# Interface edits in a nanobody designed against a bacterial acylphosphatase

Target, bacterial acylphosphatase: MTKHVNIILEGMVQGVFFRESTLDKARELSIAGFILNQPDGSVFIEAEGDESSVATFVDWCKQGPPQANVQKCTTTDAEIKGFSEFEIHSV

Starting nanobody (VHH), numbered sequentially: QVQLQESGGGLVEAGGSLRLSCLGSGLTSTILTMGWFRQAPGKEREFVASIILSSGSTNYADSVKGRFTISRDNAKNTVYLQMSSLKPEDTAVYYCAGDRPGYDRVWGQGTQVTVSS

Structure prediction before any mutation:
Amino acid sequence: MTKHVNIILEGMVQGVFFRESTLDKARELSIAGFILNQPDGSVFIEAEGDESSVATFVDWCKQGPPQANVQKCTTTDAEIKGFSEFEIHSV
Amino acid sequence: QVQLQESGGGLVEAGGSLRLSCLGSGLTSTILTMGWFRQAPGKEREFVASIILSSGSTNYADSVKGRFTISRDNAKNTVYLQMSSLKPEDTAVYYCAGDRPGYDRVWGQGTQVTVSS
Repeated sequence: MTKHVNIILEGMVQGVFFRESTLDKARELSIAGFILNQPDGSVFIEAEGDESSVATFVDWCKQGPPQANVQKCTTTDAEIKGFSEFEIHSV
Repeated sequence: QVQLQESGGGLVEAGGSLRLSCLGSGLTSTILTMGWFRQAPGKEREFVASIILSSGSTNYADSVKGRFTISRDNAKNTVYLQMSSLKPEDTAVYYCAGDRPGYDRVWGQGTQVTVSS
């Protein structure tokens, strides 16, 4: 069952190689979508994949890479957009 | 703009040591974290080590823990990767990278490390 979630991460999440670490994790879990840094200092992610893989991916995002400090993770379910790969985007 | 230049790559026998350097130029004060990544032929680029420039806090991939050490010299705008107990599987192009809030990350051109058995 394919699922789409939108994720907003707040805390010390920019400048700590979060985007690169997330790309690696998404590839491991076969998650498609994208990640970007937002101007307000947060990280935004759209993630699509198998329901269990998306759940695992979201759990990972709550921790992030070792040098990040994720203080808040907000998830919202959304419609499937049909991403084919996971990408790092510019704002 | 920020530019990164790696040096110190080369051919080394298994069990040997090598030290990589990454010299930053330009607007380096905007960089929060510097790191090393590597890419072996036919593989995706993978994380090796990182250091937060202000605090010196480090992080390592499991595959290199205990063998590699990342360090910094902020006065010289330089980050180092000391590699010890090298194995043939450490053979790769090593890339220096810098990450910063709001900006895309910056990459160097890469330096080849080849470990012979």

The site centred on the target's Q14–F17 loop and the following helix, which carried R19, E20 and R27. Binder T33, F37, S50, A97 and D99 packed around target F17, while CDR2 met target P66 and Q67. All structures and outcomes here are model predictions, untested by experiment.

## Y103->R

The affinity of this CDR3 candidate was estimated to be far higher than that of the starting design. Tyrosine and arginine both hydrogen-bonded to target R19 through the binder's backbone, so the contacts did not explain the gain. The candidate became the current lead.

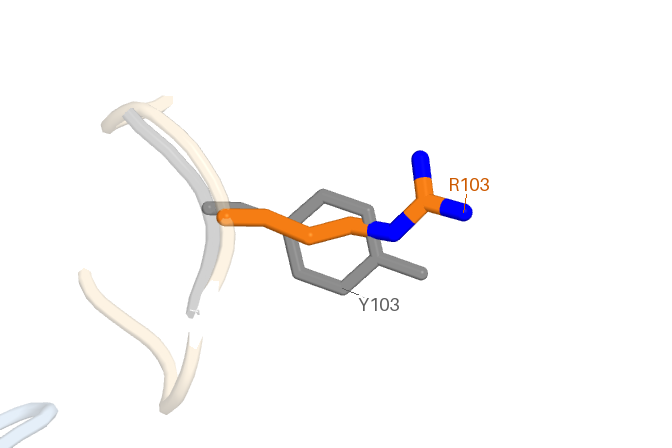
Binder edit Y103->R, with no target residue near enough to draw; close-ups show old side chains in gray, new ones in orange and target residues in blue. Dashes in these pictures mark polar contacts in a single prediction; only those that persist from model to model count as bonds in the text.

## N59->Y/R100->T

The predicted interaction lost much of its strength against the current lead. N59 in CDR2 had packed against target P66 and Q67, while R100 in CDR3 had only grazed target G15, R19 and N37. The candidate could not be placed reliably, and neither edit could be singled out.

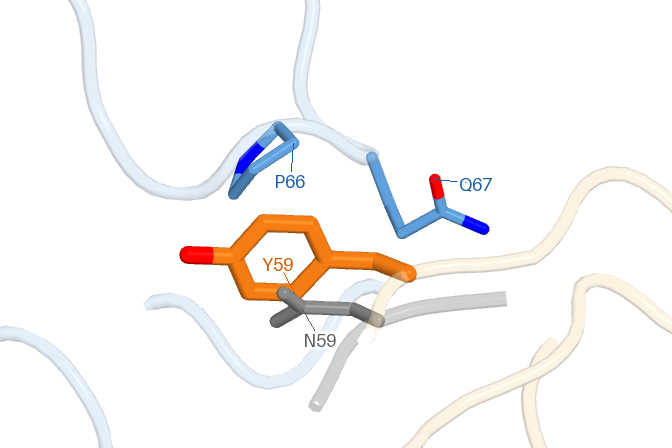
Binder edit N59->Y beside target P66 and Q67.

## S50->N/S57->R

In silico, affinity declined sharply, and the binding mode became uncertain. Both CDR2 serines had hydrogen-bonded to target Q67, and S50 had also packed on target F17. Larger side chains may have crowded this region, although their separate effects were unknown.

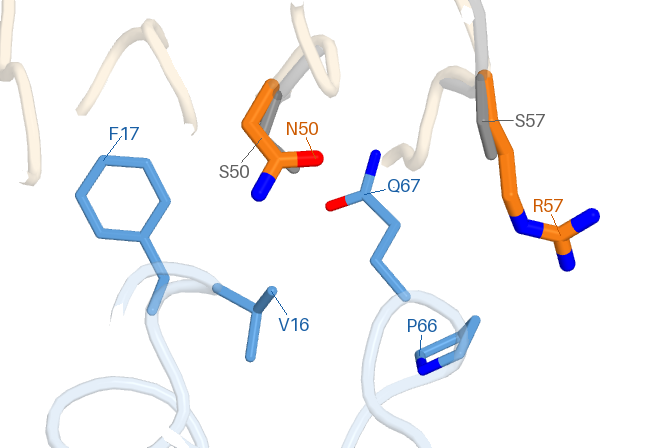
Binder edits S50->N/S57->R, overlaid on the earlier pose, with target V16, F17, P66 and Q67.

## G98->E/D99->G

Affinity was estimated to be far below that of the current lead, with no dependable pose. In CDR3, D99 had formed a salt bridge with target R19 and hydrogen bonds to the backbone of target V16 and F17, all beyond a glycine's reach. Their loss was a plausible cause, but so was placing glutamate at position 98, on the edge of target F17.

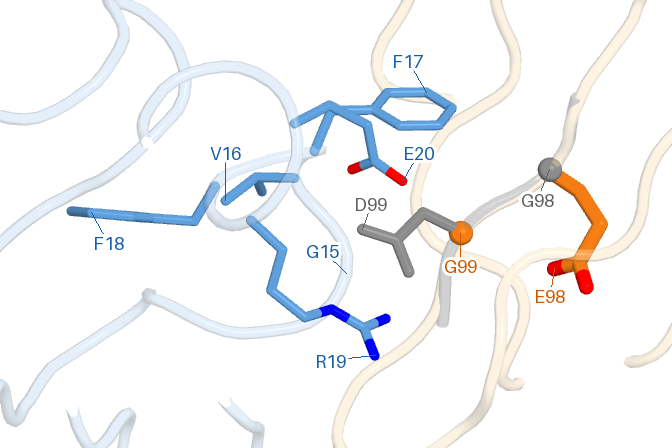
Binder edits G98->E/D99->G, overlaid on the earlier pose, with target G15 through E20.

## G35->L/R100->S

The modelled interaction weakened greatly and had no well-defined geometry. G35 in CDR1 had lain just within reach of target F17, where leucine may have been too bulky. The simultaneous loss of binder R100 prevented a firm attribution.

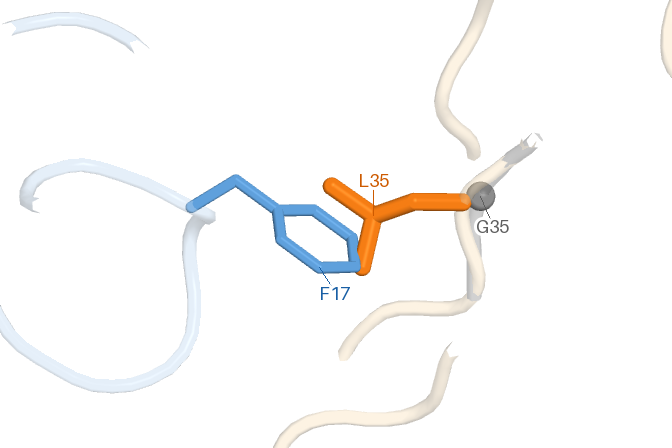
Binder edit G35->L, overlaid on the earlier pose, with target F17.

## R100->K

Computed affinity fell steeply, and no reliable pose emerged, even though the positive charge was retained. The arginine's marginal contacts did not account for this. Every candidate lacking R100 had fared badly, suggesting a specific need for arginine, perhaps in shaping CDR3.

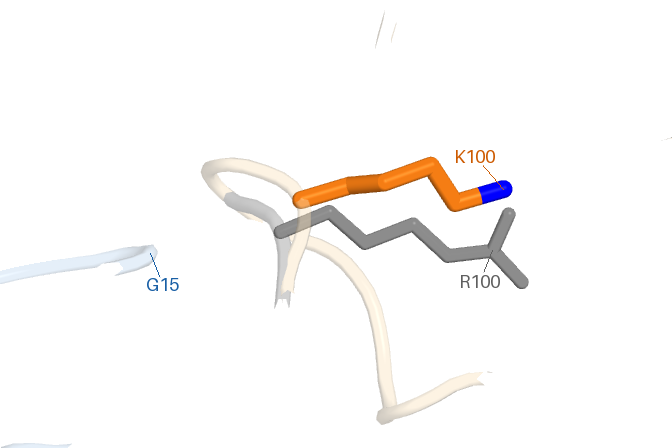
Binder edit R100->K near target G15.

## G102->K

Estimated affinity was much lower than that of the current lead, and the candidate's placement was uncertain. G102 in CDR3 had made a backbone hydrogen bond to target Q14. Glycine permits backbone angles that other residues disfavor, so lysine may have distorted the loop or simply lacked room.

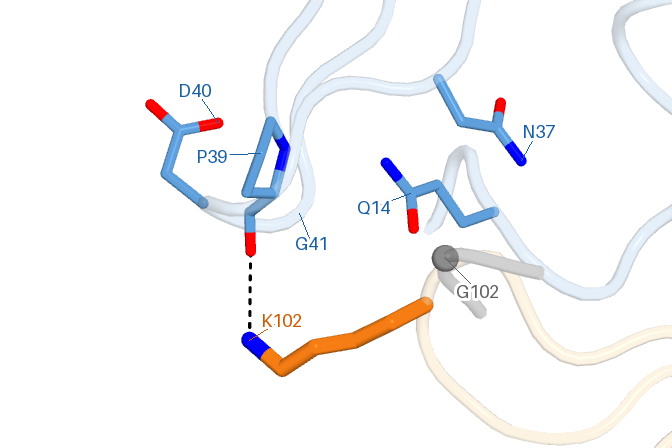
Binder edit G102->K with target Q14, N37, P39, D40 and G41.

## P101->S

The interaction was predicted to lose considerable strength, leaving no trustworthy pose. In the current lead, P101 only brushed target Q14 and G15. Its ring restricts the backbone, so it may have mattered more for holding CDR3 in shape than for direct contact.

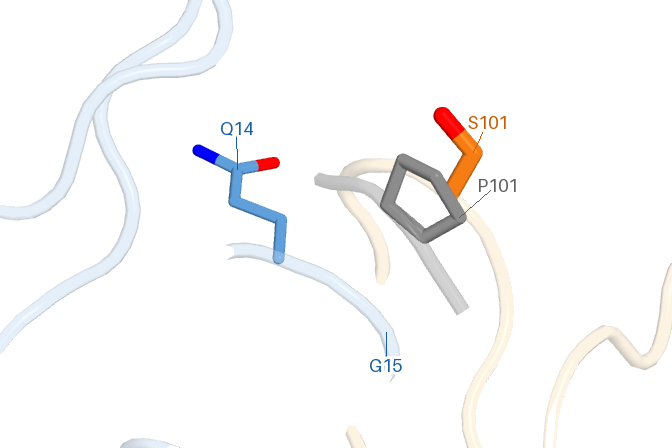
Binder edit P101->S, overlaid on the earlier pose, with target Q14 and G15.

## L32->Q/T33->I

In silico, affinity dropped far below that of the current lead, and the complex could not be modelled with confidence. In CDR1, L32 had packed on target G15, while T33 had hydrogen-bonded to that residue's backbone and packed on target F17. The edits made one side chain polar and removed the other's hydroxyl, and either could have been responsible.

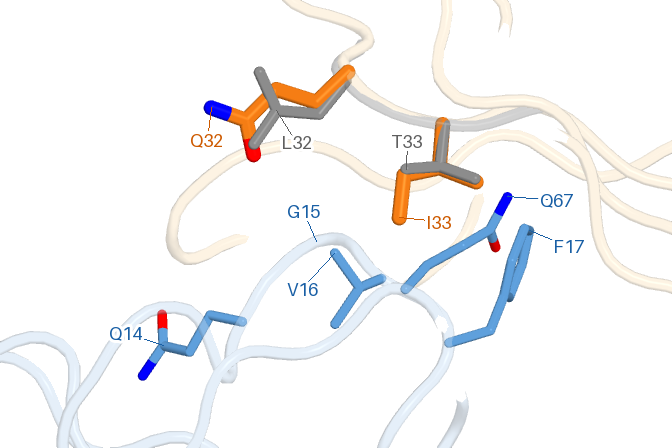
Binder edits L32->Q/T33->I, overlaid on the earlier pose, with target Q14 through F17 and Q67.

## R105->L

This candidate's affinity was estimated to be higher than that of the current lead. R105 in CDR3 had formed a salt bridge with target E20 and packed on target I88, but it had also pressed against the like-charged target R19. Leucine gave up these contacts and packed on target F17 and E20.

Nearby, binder D104 gained packing on target S90 and a hydrogen bond to the backbone of target V91, and binder D99 no longer lay close to the like-charged target E20. Reduced repulsion and new packing apparently outweighed the lost salt bridge. The edit was carried forward alongside Y103->R.

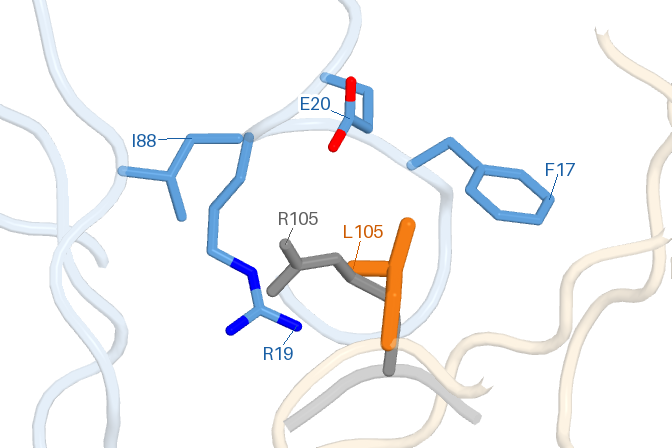
Binder edit R105->L with target F17, R19, E20 and I88.

## G35->A

The predicted interaction lost strength against the current lead. Alanine packed on target F17, which glycine had scarcely reached, but binder S50 lost its own packing on that residue. Together with the earlier leucine candidate, this suggested little spare room at position 35.

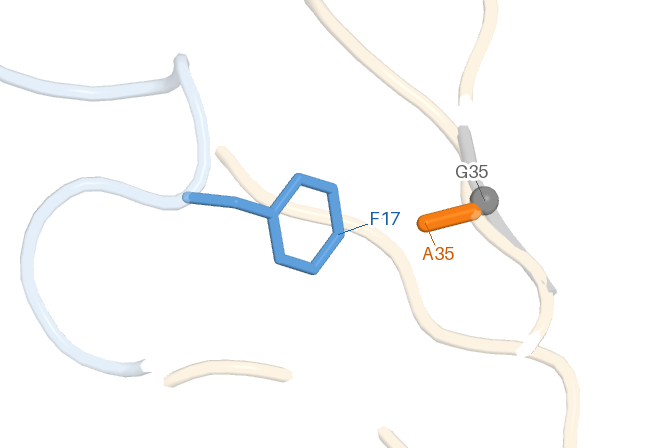
Binder edit G35->A beside target F17.

## I52->W

Computed affinity declined by a large margin. Tryptophan kept this CDR2 position's packing on target Q67 and also reached target V16. However, Q67 lost its hydrogen bonds with binder S50 and the binder S57 backbone, along with packing from binder N59. A different hydrogen bond from S57 appeared, but the bulky ring seemed to disrupt more than it added.

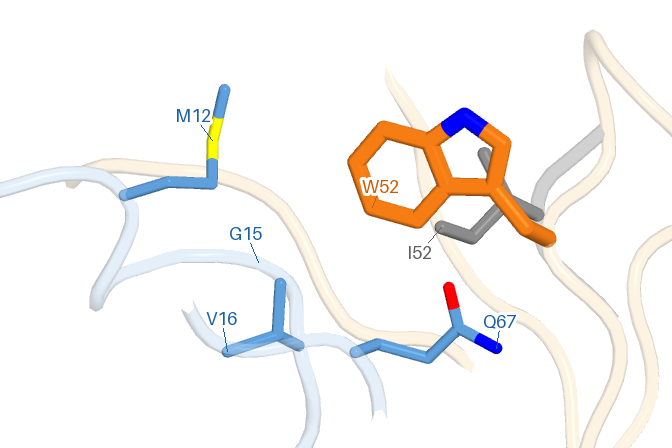
Binder edit I52->W with target M12, G15, V16 and Q67.

## N59->D

Affinity was estimated to be close to that of the current lead. Aspartate, similar in shape to asparagine, preserved the packing on target P66 and Q67, and binder S57 gained a hydrogen bond to Q67. The edit was not retained.

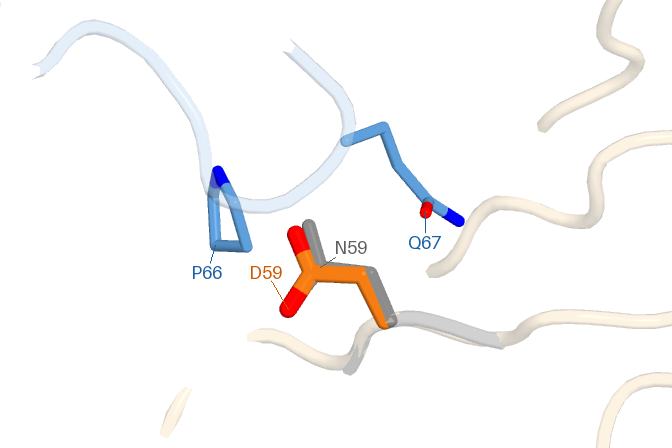
Binder edit N59->D beside target P66 and Q67.

## T58->I

The modelled interaction kept about the same strength. Both threonine and isoleucine made only glancing contact with target Q67, consistent with a peripheral role for this CDR2 side chain. The current lead was unchanged.

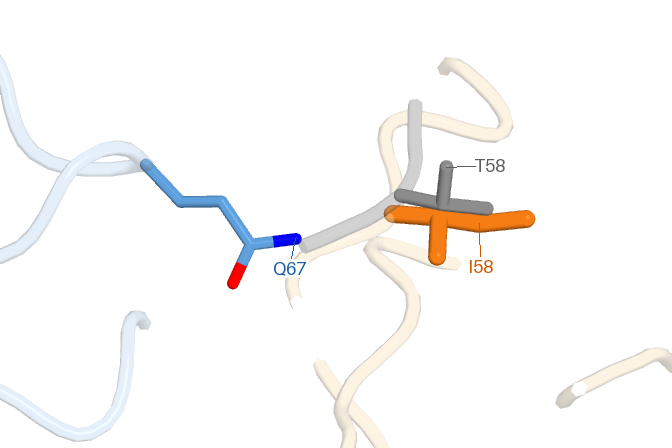
Binder edit T58->I near target Q67.

## I52->D

In silico, affinity declined relative to the current lead. Aspartate hardly reached target Q67, and binder N59 also lost its packing there. A short, charged side chain appeared to be a poor substitute for isoleucine's nonpolar surface.

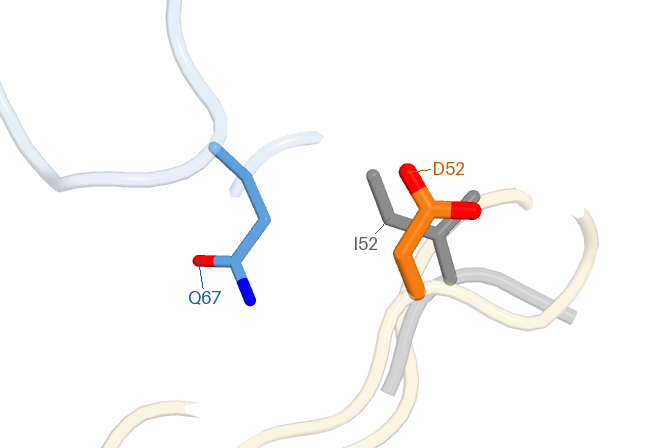
Binder edit I52->D near target Q67.

## I52->V

Estimated affinity was similar to that of the current lead, which stayed in place. Valine preserved the packing on target Q67. Taken with tryptophan and aspartate, this pointed to a preference for a compact, branched, nonpolar side chain.

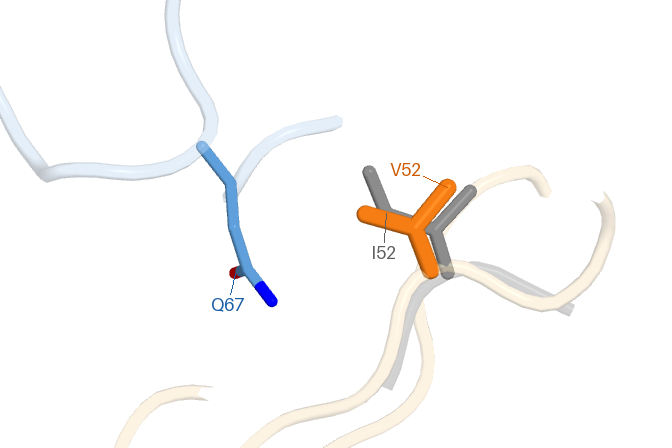
Binder edit I52->V beside target Q67.

## I51->L/L105->T

The predicted interaction gained strength over the current lead. Position 51 in CDR2 remained at the fringe of target Q67. T105 kept leucine's packing on target F17 and E20 and added hydrogen bonds to target R19 and E20, as a hydroxyl can both accept and donate. Binder S57 gained a hydrogen bond to target Q67, while binder D99 again lay close to target E20. Threonine offered the more evident explanation, but neither edit was tested alone. Both were kept.

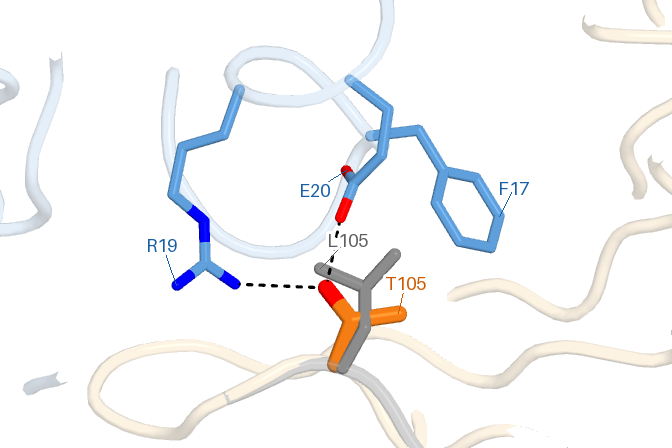
Binder edit L105->T with target F17, R19 and E20.

## Final design and interface requirements

The best design overall carried I51->L/Y103->R/R105->T relative to the start. It had a confidently modelled interface and much higher predicted affinity.

Final sequence: QVQLQESGGGLVEAGGSLRLSCLGSGLTSTILTMGWFRQAPGKEREFVASLILSSGSTNYADSVKGRFTISRDNAKNTVYLQMSSLKPEDTAVYYCAGDRPGRDTVWGQGTQVTVSS

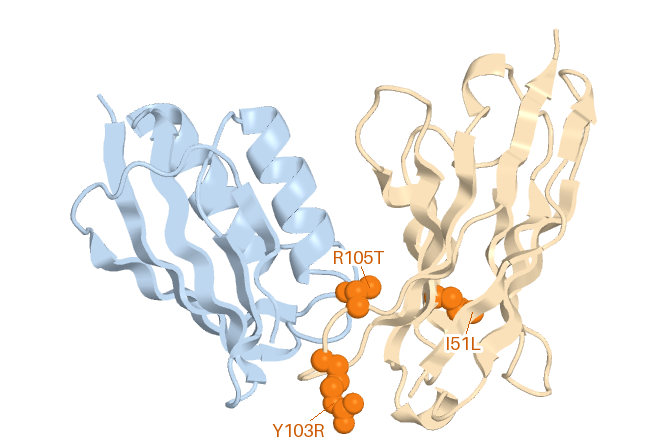
The final complex, with the target in pale blue, the binder in pale orange and side chains that differ from the start as orange spheres.

The predictions favored enclosing target F17 with binder T33, F37, S50, A97 and D99, while leaving glycine at position 35. Binder L32 and T33 covered target G15, and D99 supplied a carboxylate for target R19 and the loop backbone. Framework E44, which paired with target R27, was never varied.

In CDR3, the predictions favored retaining R100, P101 and G102, and preferred arginine to tyrosine at 103 for reasons the contacts did not reveal. At 105, facing the oppositely charged target R19 and E20, they favored an uncharged side chain that also packed on target F17, with threonine in the best design.

Around target Q67, the predictions favored keeping the binder's S50/S57 pair and isoleucine or valine at 52, while tolerating N59->D and T58->I. They argued against tryptophan or aspartate at 52, added bulk at 35, and assuming that a lightly contacting residue such as R100 could be freely replaced.